# A minibinder for 5-formyltetrahydrofolate cyclo-ligase

The target is 5-formyltetrahydrofolate cyclo-ligase from Cyclobacteriaceae.

Target sequence: MTKEEIRILFKEKRKQLKEEEIESLSTQIRQRVRDFLNDRKQLCHIHLFLPILKLKEVNIFPLIDELLLGGYELYTSILDTKSGVLETVCLTDIQDLDHDSWGIPIPRQKQVVSTDPIQLVLIPLLACDKNGNRIGYGKGYYDGFLSTLQSDVLKVGLNFFNPIDQIESEWHDILLDVCITPSEVFLF

Starting binder: MSSGNYTREEYEELVKQILNGDDKFWKIVYEMSADELESAYEELLEYMEENGIDSDNIKLHFLSLLIR

The two are predicted to dock like this:
């Protein structure tokens, strides 16, 4: 299957999930992320995505609240619409978000910070393979952000579906280290 | 301006749906391929320039999808 064929397939699989299924699967993923982090307490500087719920992304909002209360240092991305570049900000309160009419969460804190402290990134994806390749909605613009990170930063994908056998890879693609699904934690 | 996927009239309707925050926009964009999404963004920017529309909100929505 080509990358586009895989993207179409997994967009359809995600679209077929009912809201109740999304919440149940997200709860299972959040629990596996909590357990993963509890086993790795030195990883306390975490970059993460703010779910776009209309895209039926994994709902990590409850996890974000828990990590903030647990004393984690959290980071997220904002988009500079002029350059199309992701920039990094601190996230200190989940209530400090704007939500537009389309449900896109936007941090109110706009002060750009260094990525140097980041130790782990939670990454949204449509599909990944058993080698850590991933496919998202777009053409991999997230790789630009990942390429700016220190090489030892742990790249953790979250997905409702288990890794498939193989995705076409390109030499500049940035691989996941881990994928967490409702059923399992996959180490690559 | 026409692409292989959308006519100028279709882009006008898409812009109206975007500006109104219509859920129909998400359905249309969700069905696009990655190449179609990128092309639609470029056509939308051209349409906006030709018609004197300047909206960071429209750009944010498309770029948010292209990033993901």
């Amino acid at each position: 299957m080509t990358k586009e064929e895989i993207r179409i397939l997994f967009k359809e699989k995600r679209k077929q999930l009912k809201e109740e299924e999304i919440e149940s699967l997200s709860t299972q993923i959040r629990q596996r992320v909590r357990d993963f982090l509890n086993d790795r307490k030195q990883l306390c500087h975490i970059h993460l995505f703010l779910p776009i719920l209309k895209l039926k992304e994994v709902n990590i909002f409850p996890l974000i609240d828990e990590l903030l209360l647990g004393g984690y240092e959290l980071y997220t991305s904002i988009l500079d619409t002029k350059s199309g570049v992701l920039e990094t900000v601190c996230l200190t309160d989940i209530q400090d978000l704007d939500h537009d009419s389309w449900g896109i969460p936007i941090p109110r804190q706009k002060q750009v910070v260094s990525t140097d402290p980041i130790q782990l990134v939670l990454i949204p994806l449509l599909a990944c393979d058993k080698n850590g390749n991933r496919i998202g909605y777009g053409k991999g613009y997230y790789d630009g952000f990942l390429s700016t990170l220190q090489s030892d930063v742990l790249k953790v994908g979250l997905n409702f579906f288990n890794p498939i056998d193989q995705i076409e890879s390109e030499w500049h693609d940035i691989l996941l280290d881990v994928c967490i699904t409702p059923s399992e934690v996959f180490l690559f | 301006m026409s692409s292989g996927n959308y006519t100028r009239e279709e882009y006008e309707e898409l812009v109206k749906q975007i500006l109104n925050g219509d859920d129909k926009f998400w359905k249309i964009v969700y069905e696009m391929s990655a190449d179609e999404l990128e092309s639609a963004y470029e056509e939308l920017l051209e349409y906006m320039e030709e018609n004197g529309i300047d909206s960071d909100n429209i750009k944010l929505h498309f770029l948010s999808l292209l990033i993901r």

Every structure and effect on binding described here is a computed estimate, presumably reasonable but never measured.

## The helices facing target Trp102 and Lys139

What happens when the binder takes two prolines, I18P in helix 1 and E38P in helix 3? Predicted binding is weaker, so the starting design remains the reference, the best design so far. In the reference, Ile18 rests on target Trp102, while Glu38 forms a salt bridge with target Lys139 and a hydrogen bond with target Tyr141. The variant cannot be placed reliably. Proline lacks the backbone NH that a helix needs, so either change could distort the fold.

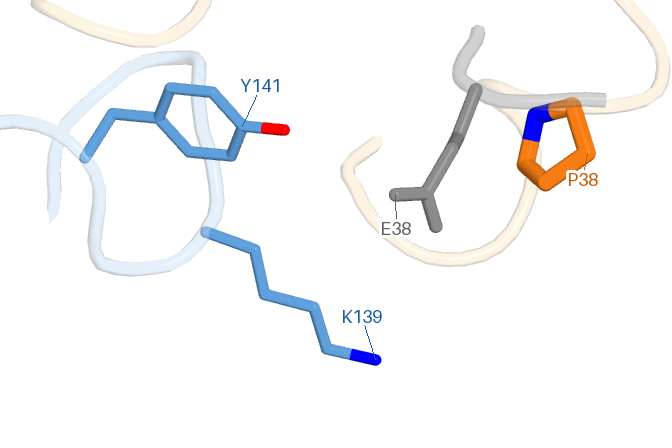
E38P beside target Lys139 and Tyr141, with the old side chain in gray, the new one in orange and target residues in blue. The close-ups each come from a single predicted structure, whose polar contacts are dashed; the text goes by what most predictions agree on, which may be fewer bonds.

How about L44M and L45V in helix 3, with H61E in helix 4? Predicted binding hardly moves, and the reference stays. Binder positions 44 and 45 have no lasting target contact in either form. His61 hydrogen-bonds to target Asp100 and lies against target Trp102 and Ile104. Glu61 keeps that packing and hydrogen-bonds to Ser101 and Trp102, which may offset bringing a negative charge near Asp100.

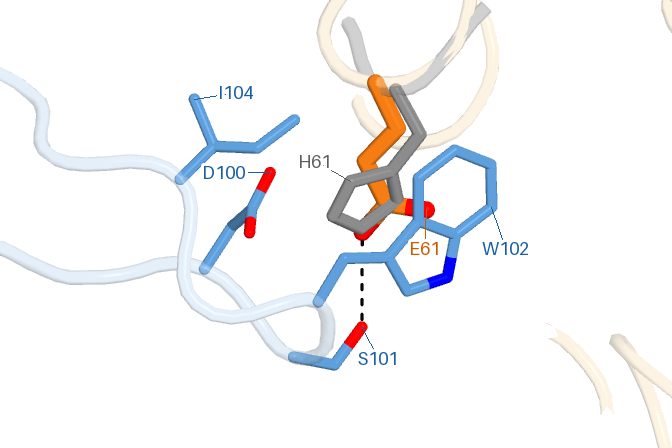
H61E with target Asp100, Ser101, Trp102 and Ile104.

What do I18L in helix 1 and L65N in helix 4 do together? They weaken predicted binding and are dropped. Binder Ile18 and Leu65 originally meet target Trp102 and Leu55, respectively, but the variant's position is uncertain. Polar asparagine is a plausible mismatch for a leucine partner, although the change at 18 may also contribute.

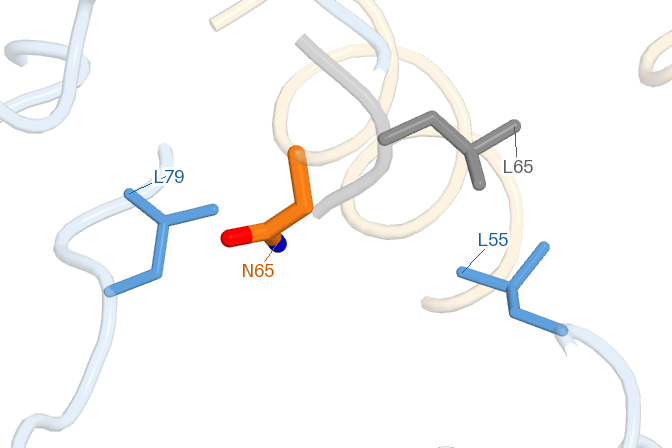
L65N, laid onto the earlier design's pose, with target Leu55 and Leu79.

## Helix 4 and the edges of the site

Suppose the binder receives E31D in helix 2, E38M in helix 3 and I67M in helix 4: what follows? Predicted binding is about the same, and none is kept. Asp31 preserves the salt bridge to target Lys15, whereas Met38 gives up the one to target Lys139 and only grazes target Tyr141. Ile67 sits among target Leu79, Leu86, Tyr141 and Tyr142, and Met67 reaches all but the last. New backbone hydrogen bonds, from binder Tyr30 to target Tyr137 and binder Leu66 to target Lys139, may balance the losses.

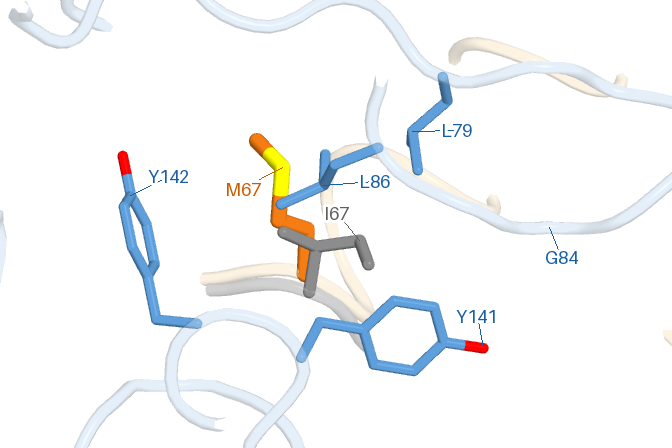
I67M among target Leu79, Gly84, Leu86, Tyr141 and Tyr142.

And if I18H is paired with I67L? The variant is predicted to bind more weakly and is set aside. No dependable pose shows what becomes of Ile18's contact with target Trp102 or Ile67's hydrophobic pocket. Histidine is more polar than isoleucine, and leucine branches differently, so either could matter. Every variant so far that alters binder Ile18 does worse, but none alters it alone.

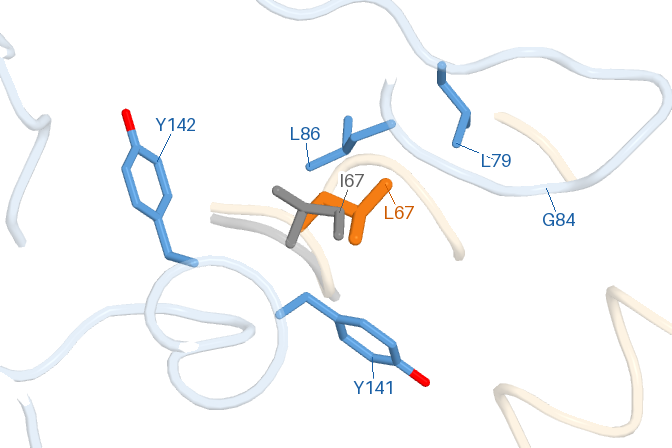
I67L with target Leu79, Gly84, Leu86, Tyr141 and Tyr142.

How does the binder respond to F25W in helix 2 and L63V in helix 4? Predicted binding holds level, leaving the reference in place. Trp25 lies on target Trp102 just as Phe25 does. Leu63 spans target Leu79, Thr81 and Gly84, while the shorter valine reaches only Leu79. Binder Leu60 and Ile67 also lose some packing, but binder Lys59 gains a hydrogen bond to the target's Thr81 backbone, perhaps compensating.

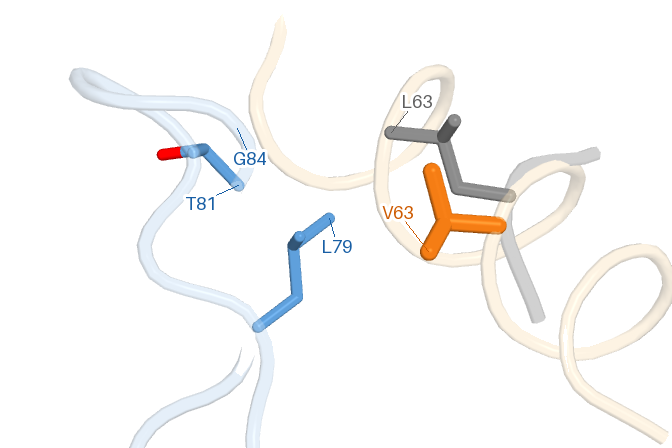
L63V beside target Leu79, Thr81 and Gly84.

What is the effect of L19A alone, in helix 1? Predicted binding is essentially unchanged, and the change is not adopted. Neither leucine nor alanine engages the target consistently, which probably explains the indifference.

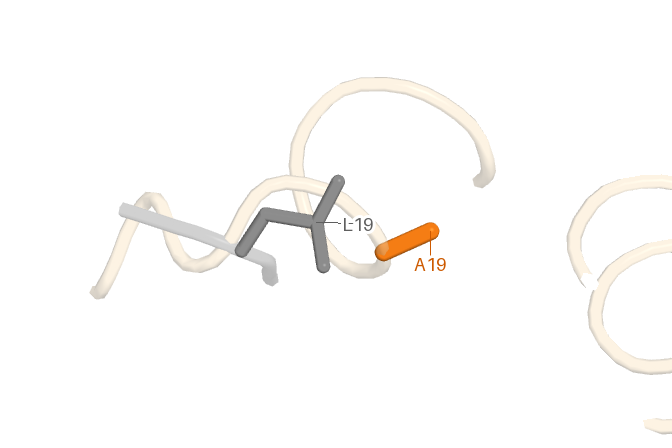
L19A, with the old binder laid onto the new pose and no target residue near enough to draw.

What about E38H by itself? Again predicted binding is similar, and the reference stands. Histidine loses the salt bridge to target Lys139 and the hydrogen bond to target Tyr141, merely brushing that ring. Binder Ala34 and Ile67 shed some packing too. With the methionine result, this suggests that Glu38's polar contacts are dispensable, perhaps because water competes well for them.

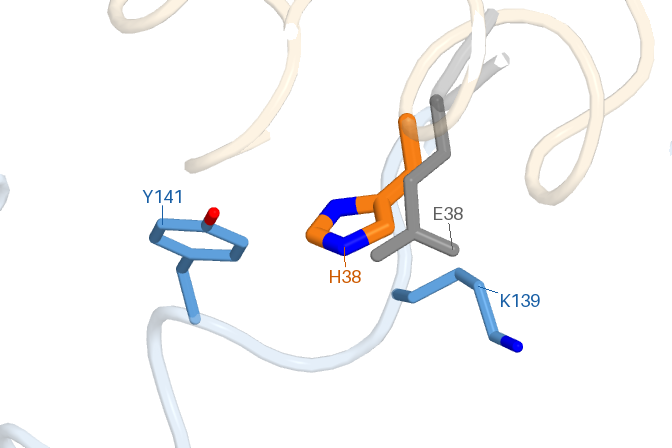
E38H near target Lys139 and Tyr141.

Where does combining S55D, in the loop before helix 4, with H61R and I67F lead? Predicted binding is stronger, and this variant becomes the reference. Binder position 55 stays clear of the target. Arg61 retains the packing on target Trp102 and Ile104 but lacks histidine's hydrogen bond to Asp100. Phe67 keeps target Leu79, Leu86 and Tyr141, exchanging Tyr142 for Gly84. Meanwhile binder Asp23 and Trp26 leave target Lys54, and binder Phe25 leaves Trp102. The larger ring may fill the pocket more fully, but the three changes cannot be separated.

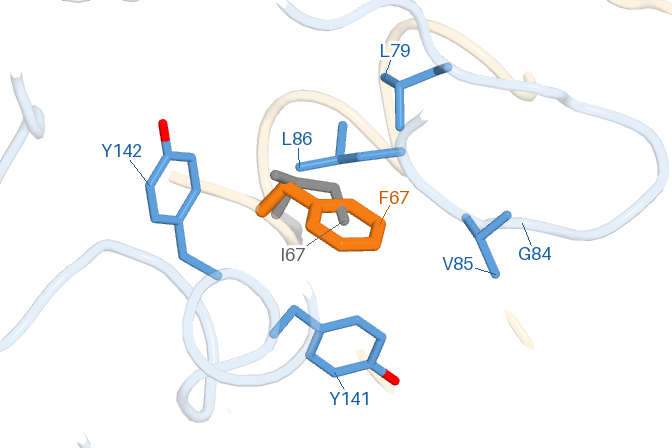
I67F among target Leu79, Gly84, Val85, Leu86, Tyr141 and Tyr142.

What comes of adding A34E in helix 3, with N57F and L66V in helix 4? Predicted binding becomes far weaker, and all three are discarded. In the reference, Ala34 nestles against target Arg7, Gly138 and Lys139, its backbone hydrogen-bonded to target Glu4. Binder Asn57 skims target Asp100, and binder Leu66 leans on target Tyr141. The variant has no trustworthy pose. Glutamate may be too large for alanine's space, or the other changes may upset helix 4.

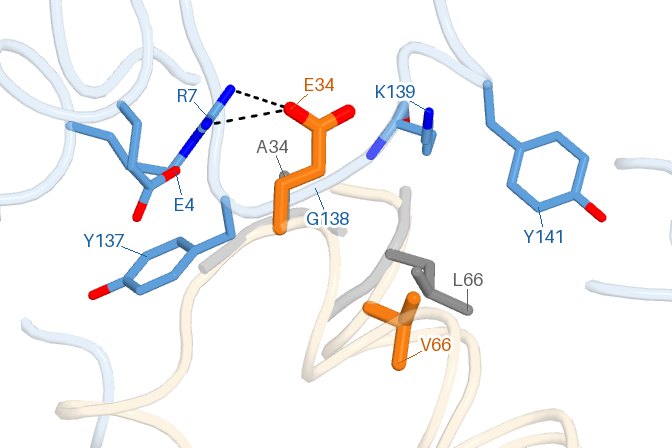
A34E and L66V with target Glu4, Arg7, Tyr137, Gly138, Lys139 and Tyr141.

## Helix 2 and the surface around target Leu55

How does W26G in helix 2 fare alongside L65I? The pair strengthens predicted binding and is carried forward. Binder Trp26 by now only grazes target Trp102, as does its replacement. Leu65 touches only target Leu55, whereas Ile65 also reaches target Trp102 and Tyr137. Binder Phe25 returns to Trp102, and binder Val29 packs against Tyr137 and takes over Tyr30's backbone hydrogen bond to target Lys11. Removing the bulky tryptophan may let helix 2 settle around the isoleucine, though neither change is tested alone.

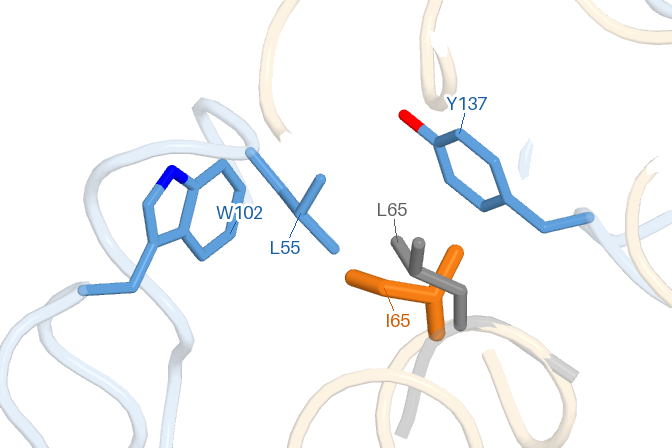
L65I with target Leu55, Trp102 and Tyr137.

What does M32L, in the loop after helix 2, do? It gives stronger predicted binding and joins the reference. Both residues make the same backbone hydrogen bond to target Lys11, so the effect is probably indirect. Binder Asp23 now touches and hydrogen-bonds to target Trp102, and binder Phe25 adds target Lys54, although binder Arg68 loses touch with target Leu55. Leucine may help position helix 2.

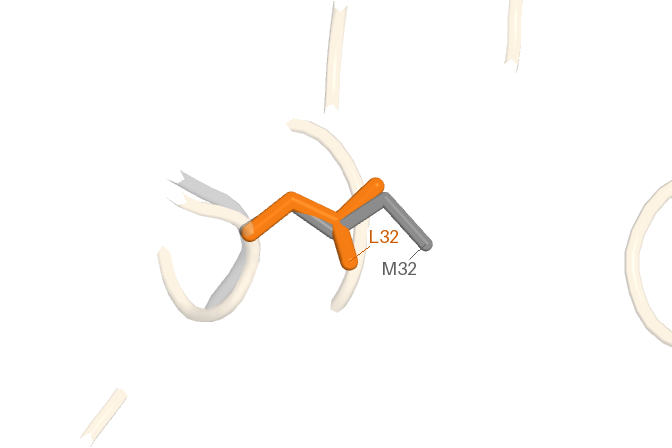
M32L, with no target residue close enough to be drawn.

What if F25Y and Y30L in helix 2 accompany K59A in helix 4? Predicted binding falls a long way, so the reference is retained. Phe25 covers target Lys54, Leu55 and Trp102, but Tyr25 holds no steady contact. Binder position 30 moves from target Lys15 to Lys54 and gains a backbone hydrogen bond to target Tyr137. Ala59 loses lysine's contact with target Thr81, and binder Val29 loses its bond to target Lys11. Helix 2 appears to shift, though no single change can be blamed.

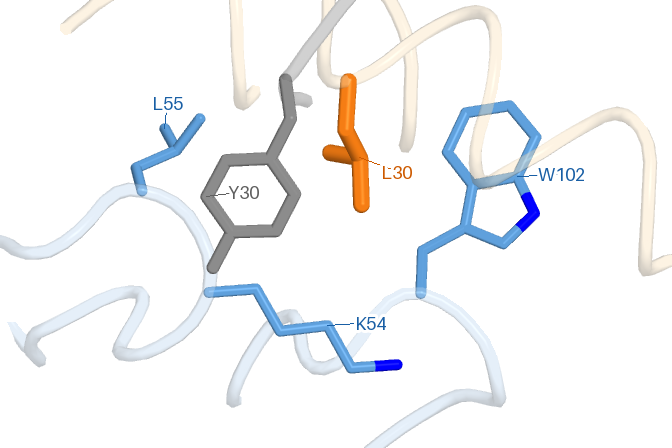
Y30L, with the old binder laid onto the new pose, near target Lys54, Leu55 and Trp102.

What does I65Q do on its own? Predicted binding is much weaker, and isoleucine stays. Glutamine keeps target Leu55 but loses target Trp102 and Tyr137. Binder Phe25 also comes away from target Lys54 and Leu55, and binder Asp23 stops packing on Trp102. New polar contacts from binder Glu38 and Arg68 do not make up the difference. As the asparagine variant hints, this hydrophobic patch seems poorly suited to an amide.

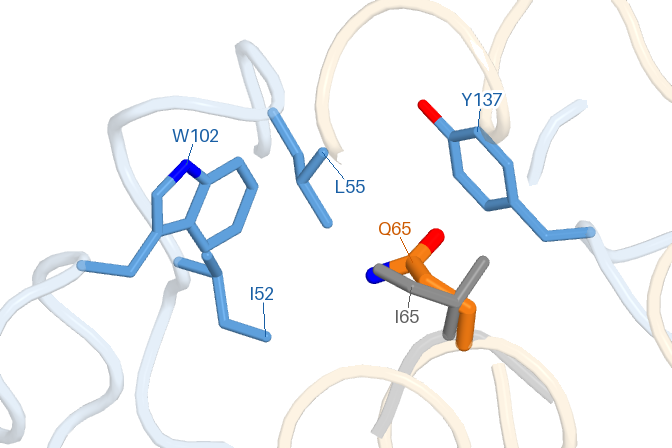
I65Q with target Ile52, Leu55, Trp102 and Tyr137.

## The loop before helix 3 and the C-terminus

How do S33I in the loop and R68V at the C-terminus play out? The result is far weaker predicted binding, and neither is kept. Binder Ser33 normally touches target Glu4. Binder Arg68 forms a salt bridge with target Glu57, hydrogen-bonds to the target's Leu50 backbone and lies along target Ile52, Pro124 and Tyr137. The variant yields no convincing pose. Valine has neither arginine's reach nor its charge, but losing the serine could also be costly.

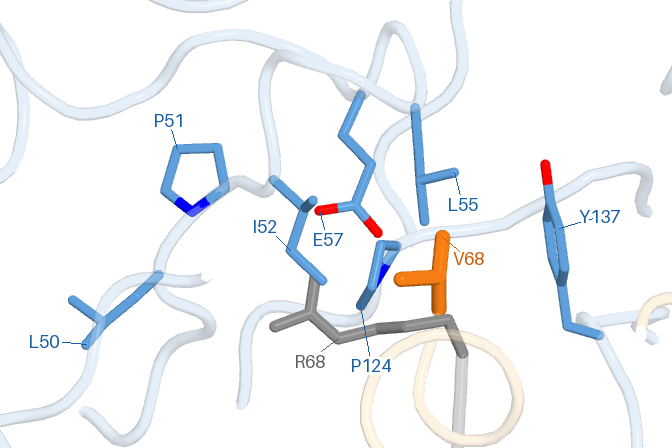
R68V with target Leu50, Pro51, Ile52, Leu55, Glu57, Pro124 and Tyr137.

What happens with S33A alone? Predicted binding is greatly weakened, and the serine stays. Alanine still touches target Glu4, so the local contact does not explain the drop. Farther off, binder Asp23 loses its packing on target Trp102, and binder Phe25 leaves target Lys54 and Leu55. Serine's hydroxyl may cap the start of helix 3 and steady the neighboring helix 2, a job neither alanine nor isoleucine can do.

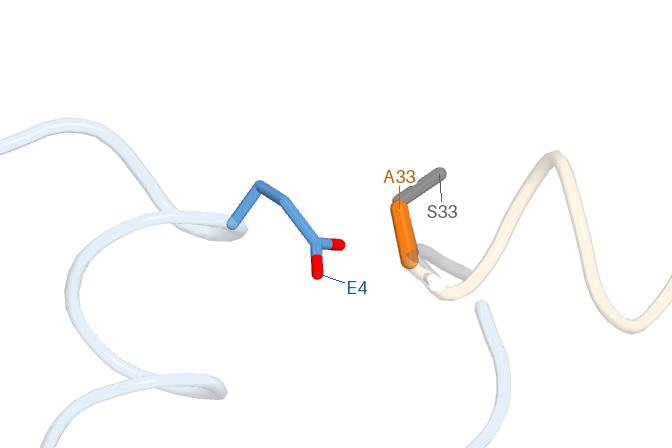
S33A beside target Glu4.

## The whole interface

The best design carries W26G, M32L, S55D, H61R, L65I and I67F. It has a confidently modelled interface and far stronger predicted binding than the starting binder.

Its sequence: MSSGNYTREEYEELVKQILNGDDKFGKIVYELSADELESAYEELLEYMEENGIDDDNIKLRFLSILFR

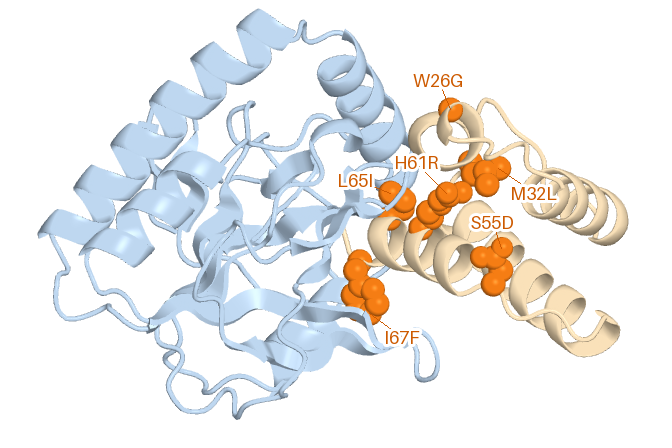
The final complex, with the target in pale blue, the binder in pale orange and side chains that differ from the start as orange spheres.

The predictions favor hydrophobic coverage of two target patches. Binder Ile65, Phe25 and Val29 share the surface formed by target Leu55, Trp102 and Tyr137, while binder Phe67 occupies the pocket between target Leu79, Leu86 and Tyr141. Only the need for a nonpolar residue at 65 is tested in isolation.

Around these patches, the favored design has long, positive side chains: Arg68 pairs with target Glu57 and, in the finished model, Arg61 with target Asp100. The predictions also favor leucine at binder position 32 and serine at 33, apparently for support, and probably a small residue at 34. Binder positions 19 and 38 allow some latitude. The changes to avoid are an amide at 65, loss of Ser33 and, on less direct evidence, prolines within helices or a short, uncharged replacement for Arg68.